Student: A lysine on the helical surface of a DUF357 domain-containing protein from a Micrarchaeota archaeon sits against this antibody Fv's CDR-L3.

The target: MQKSRAEKSLKKLYSRIDDSKSLGHHSRYPDVFNLAMQYAGDAAYYFKKEDYFSSFGCSDYAYGLLDALLILEGKKGDFPE

The starting Fv: VH: QVQLVQSGAEVKKPGASVKVSCKASGYTFTSYDIHWVRQAPGQGLEYMGWINLNNGTTNYAQKFQGRVTMTRDTSISTVYMEVRRLRSDDTAVYYCATLYWNYSVWGQGTLVTVSS VL: DIVMTQSPSSLSASVGDRVTITCRASQNVYSSLHWYQHEPGKAPKLLIYAADMLAGGVTSRFSGSGSGTDFTLTISTLQPEDFATYYCLQGYRDPDTFGGGTKVDIK

Backbone model:
Amino acid sequence: MQKSRAEKSLKKLYSRIDDSKSLGHHSRYPDVFNLAMQYAGDAAYYFKKEDYFSSFGCSDYAYGLLDALLILEGKKGDFPE
Amino acid sequence: QVQLVQSGAEVKKPGASVKVSCKASGYTFTSYDIHWVRQAPGQGLEYMGWINLNNGTTNYAQKFQGRVTMTRDTSISTVYMEVRRLRSDDTAVYYCATLYWNYSVWGQGTLVTVSS
Amino acid sequence: DIVMTQSPSSLSASVGDRVTITCRASQNVYSSLHWYQHEPGKAPKLLIYAADMLAGGVTSRFSGSGSGTDFTLTISTLQPEDFATYYCLQGYRDPDTFGGGTKVDIK
């Protein structure tokens, strides 16, 4: 239940990280990208601690940050969820 | 700004126990996991496990289950790692570390020598 | 435990050479793969995190690539200070596990 939702969110986040890196966002928007990576680290941390609620929150937030970069560049449609 | 300072070198006989301390300073984040890693002479890095300084929870690598105990004293921001029933192949430099995704901080290392 | 198989176990190279080190995980670790440099007498140092992200203060001669199970660390132009042993570390599942290490000797 909580675990499967958190795991699905984390896997989705990993895929979006790859999308964002392929577009060079880590170089063009380092502050936002690095913040997303910090939250990705927190999501992984909480997932390993079986704190699935916190893990889900962190991965969802990180996903939103990267999604915003896609939106800013008009690339959202190129990388559907 | 996080610093980890470990206790000094130890010499032990086979069958004895050793307890290495690791004092954390400058640590203000919610994550207080302190990891332990060792390296025997001529060998690679070997992960031992972690302890959370704040709540005392632990996780041990399978090889060390049953022989290693990690504890903490929150009043002095210190964790301890004890290896029991020492063997000569437990001779190693023991490190405590914070291993966060995008950075790490390591103690200076503690040489534990096990010899007759 | 997730087994990390690192190769080669050692290599010799000249200053200026391009060096490539590989790491394979026994199961999918996504991008939770990190590279450490370990010089004798010093604590390990993080070089690459999340497969391909350069850690703070690390020279851009180092780069990482890969995801899932197959990962690569590359040193583009080997320097004398790169004489060390390199380790991959997976942080996807407890316990964290290191690869066996790659010792780089400068010829």

How should I read the variants?

Tutor: All structures and binding effects are model predictions, untested by any assay. Numbering is sequential along each chain. Antibody residues carry VH or VL; the rest, like that lysine, Lys48, are the target's. Each variant is compared with the parent sequence, the best so far.

Student: VH Asp33 in CDR-H1 packs against and hydrogen-bonds to Tyr45, and salt-bridges Lys49. Would VH Asp33Val mature affinity?

Tutor: No, predicted affinity erodes, and no reliable pose emerges. Valine probably suffers for lacking the carboxylate.

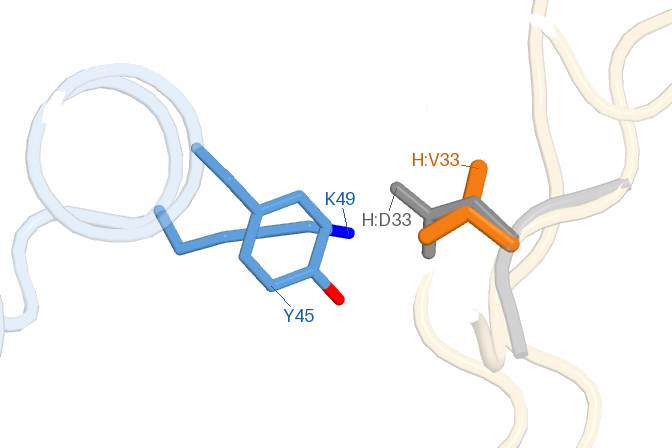
VH Asp33Val beside Tyr45 and Lys49, with the old side chain gray, the new orange and the target blue. Dashes in these pictures mark polar contacts in a single prediction; only those that persist from model to model count as bonds in the text.

Student: VH Trp101 in CDR-H3 rests on Tyr14, Met37, Ala40 and Gly41. What is your estimate for VH Trp101Val?

Tutor: It likely impairs binding severely, leaving the placement uncertain. Small alanine and glycine leave room on the helix that valine presumably cannot fill.

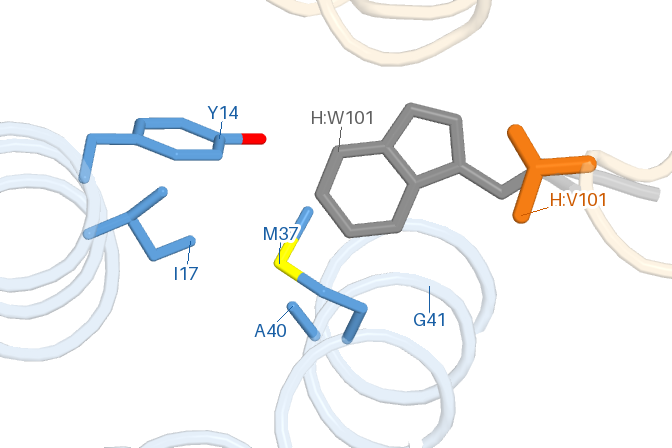
VH Trp101Val with Tyr14, Met37, Ala40 and Gly41.

Student: Does VH Asp33Ser, facing Tyr45 and Lys49, make the Fv stickier?

Tutor: No, it is modelled as far less sticky, with no settled pose. A small hydroxyl apparently cannot replace the charge.

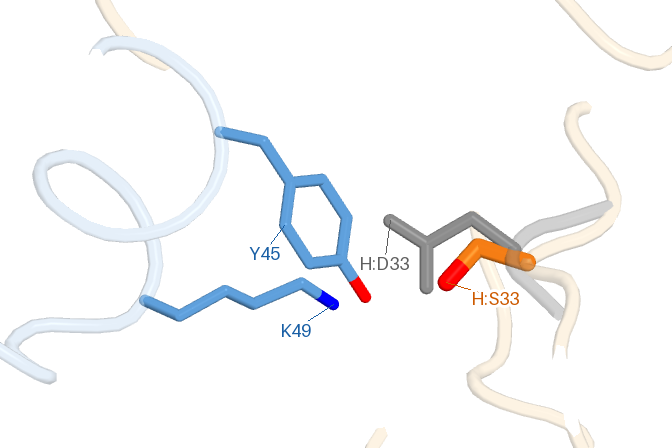
VH Asp33Ser with Tyr45 and Lys49.

Student: Is VH Trp101Ser, on the patch around Gly41, an upgrade?

Tutor: No, it's a large predicted downgrade, without a dependable pose. Like valine, serine probably covers too little surface.

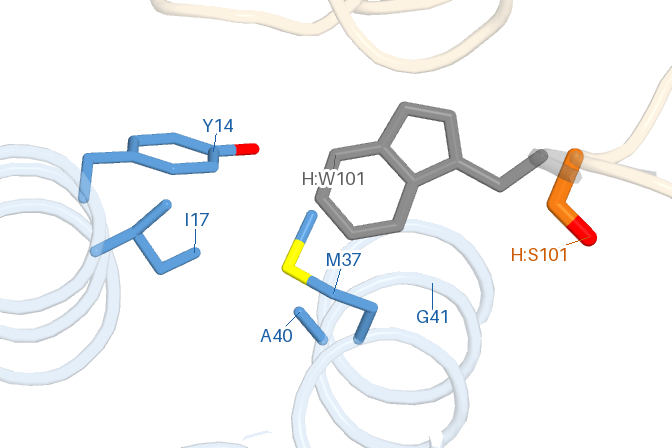
VH Trp101Ser with Tyr14, Met37, Ala40 and Gly41.

Student: VL Asp96 in CDR-L3 salt-bridges Lys48. Would VL Asp96Leu mature affinity?

Tutor: No, computed affinity falls sharply and the docking becomes uncertain. Leucine is similar in size, so the missing charge is the likely cause.

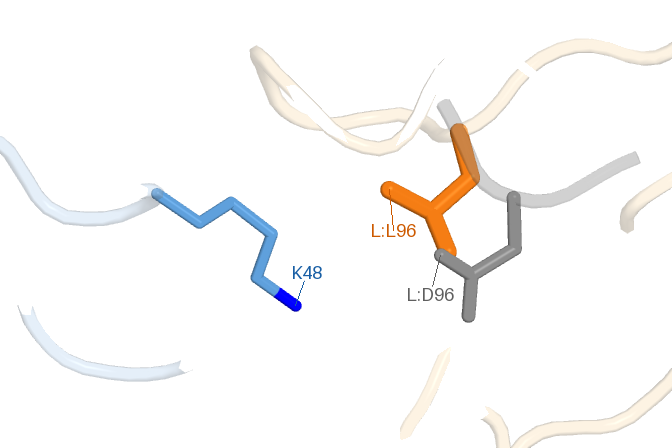
VL Asp96Leu with Lys48.

Student: VH Tyr100 in CDR-H3 hydrogen-bonds to Asp42's side chain and backbone. How would VH Tyr100Phe fare?

Tutor: It likely impairs binding, and no trustworthy pose appears. Only the hydroxyl is removed, suggesting that Asp42 needs a hydrogen-bond donor.

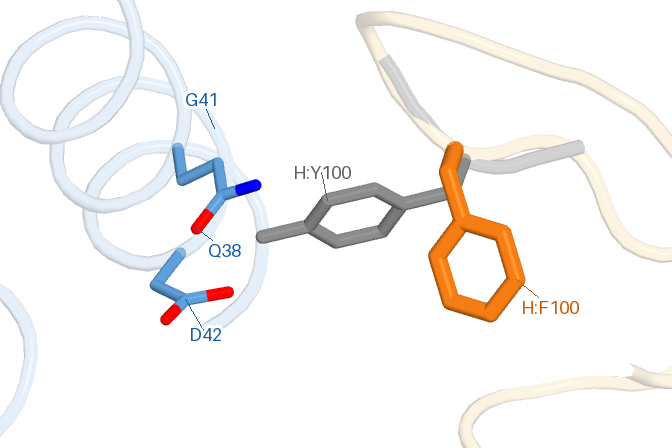
VH Tyr100Phe with Gln38, Gly41 and Asp42.

Student: Framework residue VL Tyr49 only grazes Asn34. Is VL Tyr49Glu stickier?

Tutor: No, it is predicted to be much less sticky, with no clear placement. That faint contact doesn't explain it; perhaps the ring supports neighboring loops.

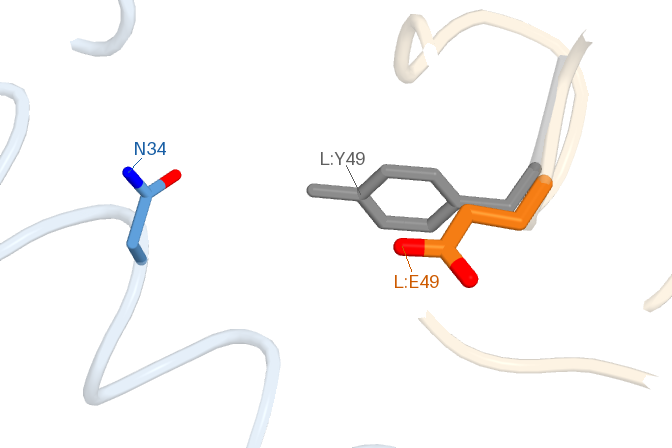
VL Tyr49Glu with Asn34.

Student: Is VL Val29Ile + Ser31Lys + Ser32Val + Tyr92Leu an upgrade? In CDR-L1, VL Val29 has no lasting contact, VL Ser31 brushes Asp18 and Lys21, and VL Ser32 brushes Tyr14. VL Tyr92 in CDR-L3 skims Glu7, Tyr14 and Lys48.

Tutor: Yes, it's a predicted upgrade and becomes the parent sequence. VL Lys31 lies against Tyr14 and salt-bridges Asp18, while VL Leu92 packs against Phe47. VL Ile29 and VL Val32 add little contact, and VL Gly91 loses its backbone hydrogen bond to Lys48. Charge pairing and nonpolar packing plausibly help, but no substitution can be credited alone.

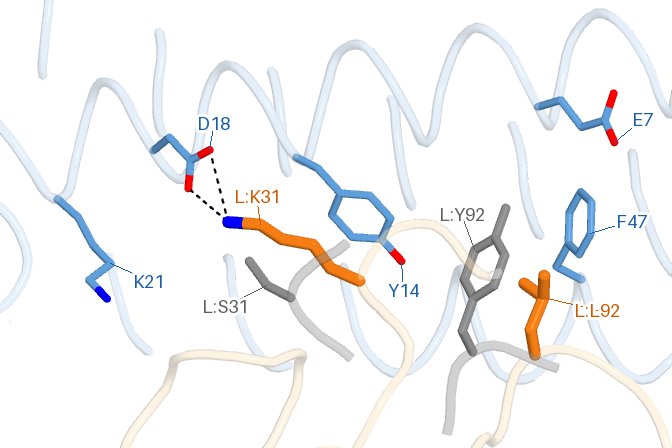
VL Tyr92Leu and VL Ser31Lys with Tyr14, Asp18 and Phe47.

Student: Would VH Trp101Arg + VL Arg93Gln + VL Asp96Ile mature affinity? The tryptophan now also covers Ala44, the CDR-L3 arginine sits near like-charged Lys3, and the aspartate pairs with Lys48.

Tutor: No, predicted affinity drops steeply, with no credible pose. Losing either the tryptophan or the aspartate was already costly, so the glutamine cannot be judged.

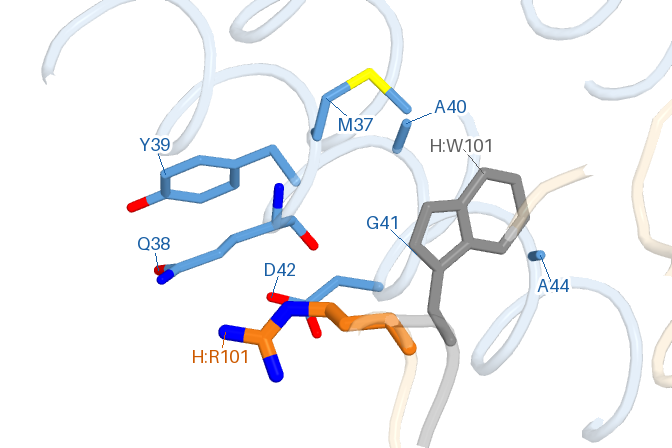
VH Trp101Arg with Met37, Ala40, Gly41 and Ala44.

Student: What about VH Ser31Gly + Asp33His + Asn52Trp with VL Gly91Tyr? The serine and aspartate lean on Tyr45, the aspartate bridging to Lys49; the CDR-H2 asparagine grazes Tyr45, and the glycine grazes Lys48.

Tutor: They likely impair binding greatly, leaving the pose unresolved. Removing the acid may suffice, though added rings could also crowd the interface.

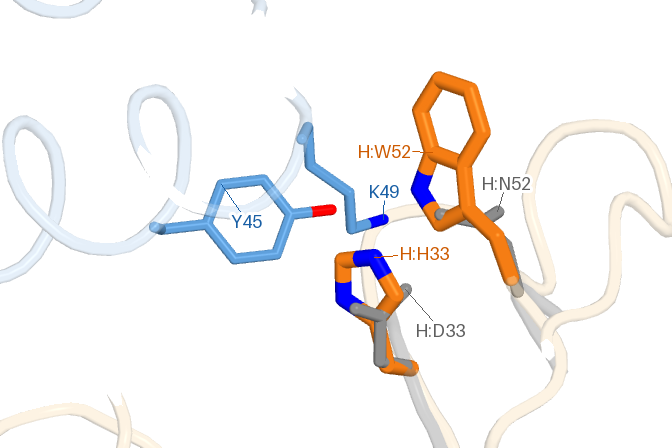
VH Asp33His and VH Asn52Trp with Tyr45 and Lys49.

Student: VL Asp94 in CDR-L3 packs against Lys48. Is VL Asp94Asn stickier?

Tutor: No, it is modelled as about equally sticky, so the parent sequence stays. Asparagine keeps the packing, suggesting that shape matters more than charge here.

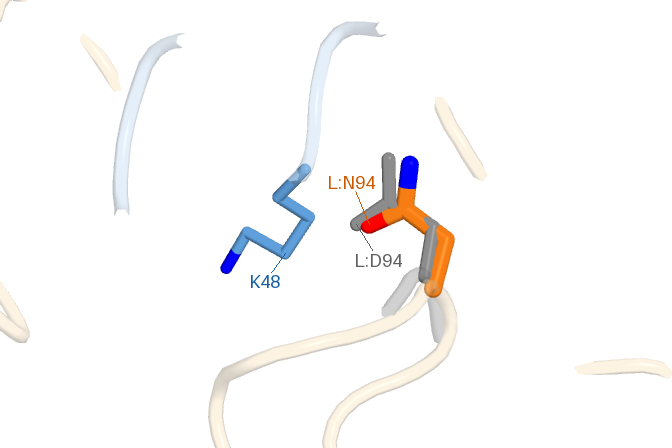
VL Asp94Asn with Lys48.

Student: Is VL Asp96Glu, at the salt bridge to Lys48, an upgrade?

Tutor: Yes, a predicted upgrade, and it is kept. Glutamate retains the bridge and also packs against Lys48, probably thanks to its extra methylene. VH Trp101 gains a hydrogen bond to Met37's backbone, though that also appears with VL Asp94Asn, without predicted benefit.

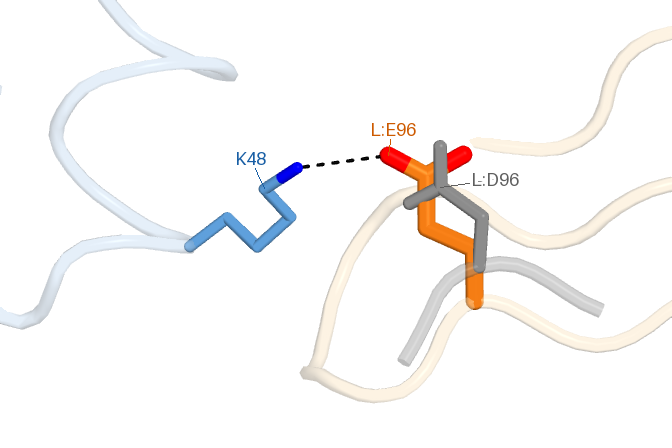
VL Asp96Glu with Lys48.

Student: VL Asp94 now both packs against and salt-bridges Lys48. Would VL Asp94Trp mature affinity?

Tutor: No, computed affinity erodes badly. Tryptophan scarcely reaches Lys48. Since neutral asparagine was tolerated, bulk is the likelier problem.

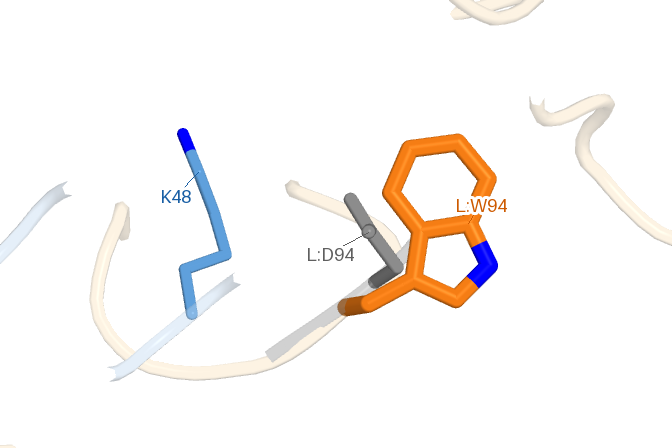
VL Asp94Trp with Lys48.

Student: What do you estimate for VH Thr30Lys + Ser31Asn with VL Arg93Leu? In CDR-H1, the threonine brushes Asp42 and the serine now lacks a stable contact; the arginine remains near Lys3.

Tutor: They likely improve binding, and all carry forward. VH Lys30 salt-bridges Asp42, VH Asn31 packs against Tyr45, and VL Leu93 lightly touches Phe47 and Lys48. New contacts and relief of charge repulsion may each contribute.

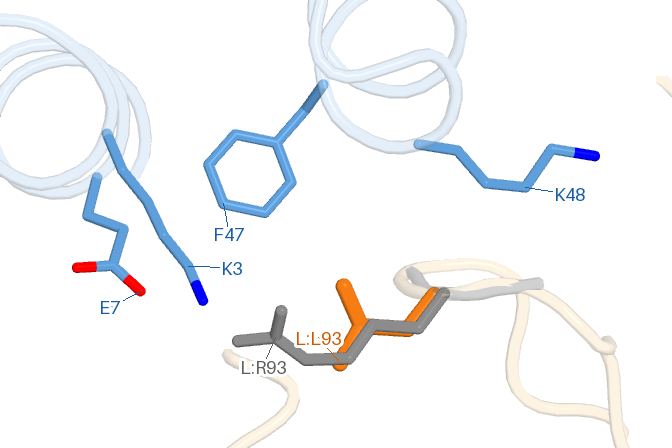
VL Arg93Leu with Lys3, Glu7, Phe47 and Lys48.

Student: Is VL Met53Leu + Gly91Glu + Glu96Gln stickier? The CDR-L2 methionine rests on Lys21 and Phe33, the glycine grazes Lys48, and the glutamate grips that lysine.

Tutor: No, far less sticky in the prediction. VL Leu53 adds contact with Met37, but VL Glu91 and VL Gln96 only skim Lys48, and VH Tyr100 loses its hydrogen bonds to Asp42. The lost salt bridge is a likely culprit, evidently not rescued by a nearby acid.

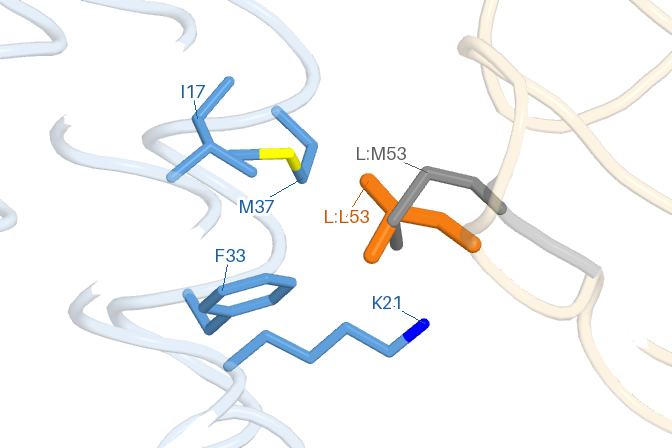
VL Met53Leu with Lys21, Phe33 and Met37.

Student: Is VH Asp33Thr + Tyr100Val with VL Met53Glu + Glu96Tyr an upgrade? The old residues engage Tyr45 and Lys49, Gly41 and Asp42, Lys21 and Phe33, and Lys48, respectively.

Tutor: No, it's a major predicted downgrade, with no convincing pose. Partners for Lys49, Asp42 and Lys48 disappear together, which probably explains it.

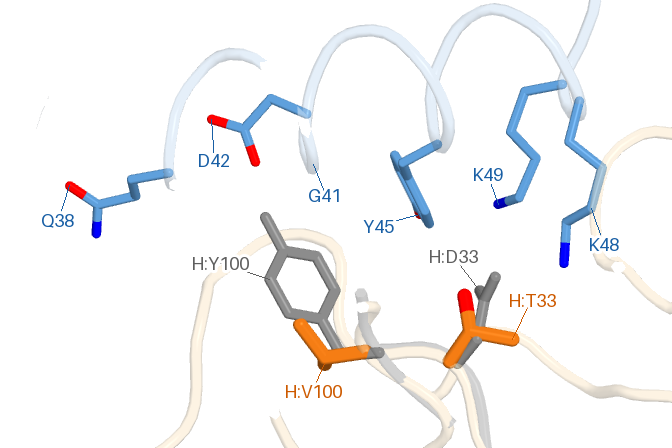
VH Tyr100Val and VH Asp33Thr with Asp42, Tyr45 and Lys49.

Student: VL Ala55 in CDR-L2 makes no persistent target contact. Would VL Ala55Gln mature affinity?

Tutor: Yes, predicted affinity rises, and it joins the parent sequence. Glutamine makes no steady contact either. VH Tyr100 shifts its packing from Gly41 to Asp42 and Tyr45, losing its hydrogen bond to Asp42's backbone. Any benefit seems indirect; the contacts don't establish why.

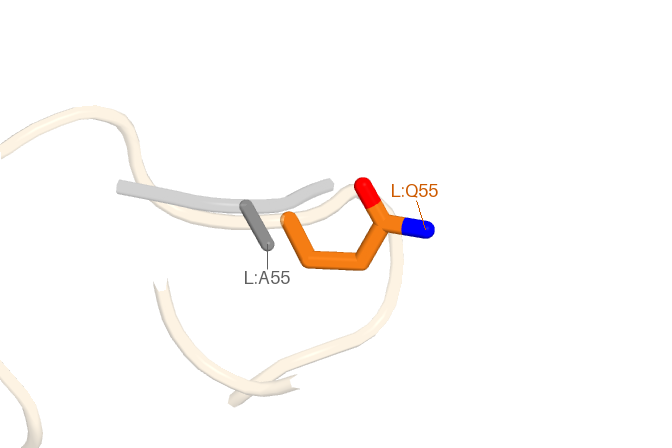
VL Ala55Gln, with no target residue near enough to draw.

Student: How would VH Lys30Ser + Tyr100His with VL Leu92Phe fare? The lysine salt-bridges Asp42, the tyrosine hydrogen-bonds to Asp42 and packs against it and Tyr45, and the leucine meets Phe47.

Tutor: They likely maintain binding, so the parent sequence stands. VH Ser30 loses the bridge, while VH His100 and VL Phe92 preserve their predecessors' contacts. Histidine can donate a hydrogen bond, which may explain why it seems tolerated where phenylalanine was not, though offsetting effects are possible.

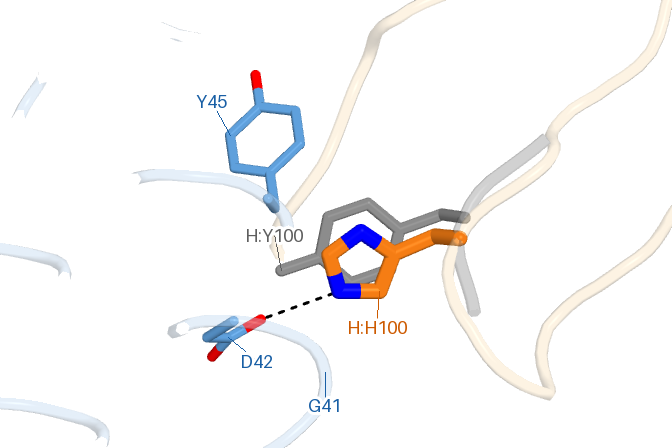
VH Tyr100His with Gly41, Asp42 and Tyr45.

Student: Which design comes out best?

Tutor: The one carrying VH Thr30Lys + Ser31Asn and VL Val29Ile + Ser31Lys + Ser32Val + Ala55Gln + Tyr92Leu + Arg93Leu + Asp96Glu. It is predicted to bind far better than the start, with a confidently modelled interface.

Its sequence: VH: QVQLVQSGAEVKKPGASVKVSCKASGYTFKNYDIHWVRQAPGQGLEYMGWINLNNGTTNYAQKFQGRVTMTRDTSISTVYMEVRRLRSDDTAVYYCATLYWNYSVWGQGTLVTVSS VL: DIVMTQSPSSLSASVGDRVTITCRASQNIYKVLHWYQHEPGKAPKLLIYAADMLQGGVTSRFSGSGSGTDFTLTISTLQPEDFATYYCLQGLLDPETFGGGTKVDIK

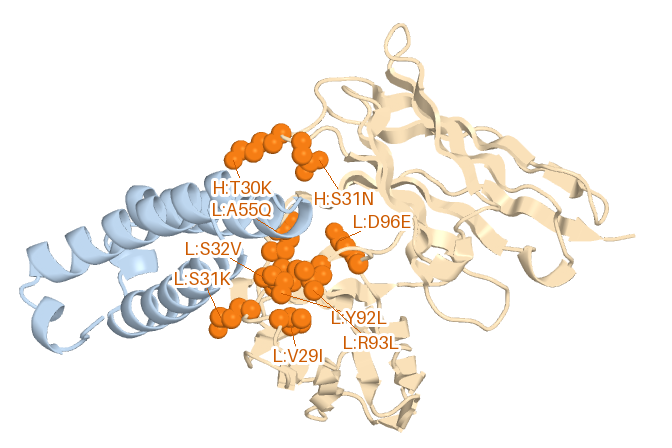
The final complex, target pale blue and Fv pale orange, with changed side chains as orange spheres.

Student: So what does this target want?

Tutor: The predictions favor acids facing its lysines: aspartate at VH 33 for Lys49, and glutamate over aspartate at VL 96 for Lys48, with compact aspartate or asparagine at VL 94. They favor tryptophan at VH 101 across Tyr14, Met37, Ala40 and Gly41, and a hydrogen-bonding ring at VH 100 for Asp42.

Less certainly, because they arrived in groups, they favor lysine at VL 31 for Asp18 and nonpolar residues at VL 92 and 93 against Phe47. The VH Lys30 bridge may be dispensable, and glutamine at VL 55 seems to help indirectly.

They argue against neutralizing VH 33 or VL 96, shrinking VH 101, removing the donor at VH 100, adding bulk at VL 94, or replacing VL Tyr49 with an acid.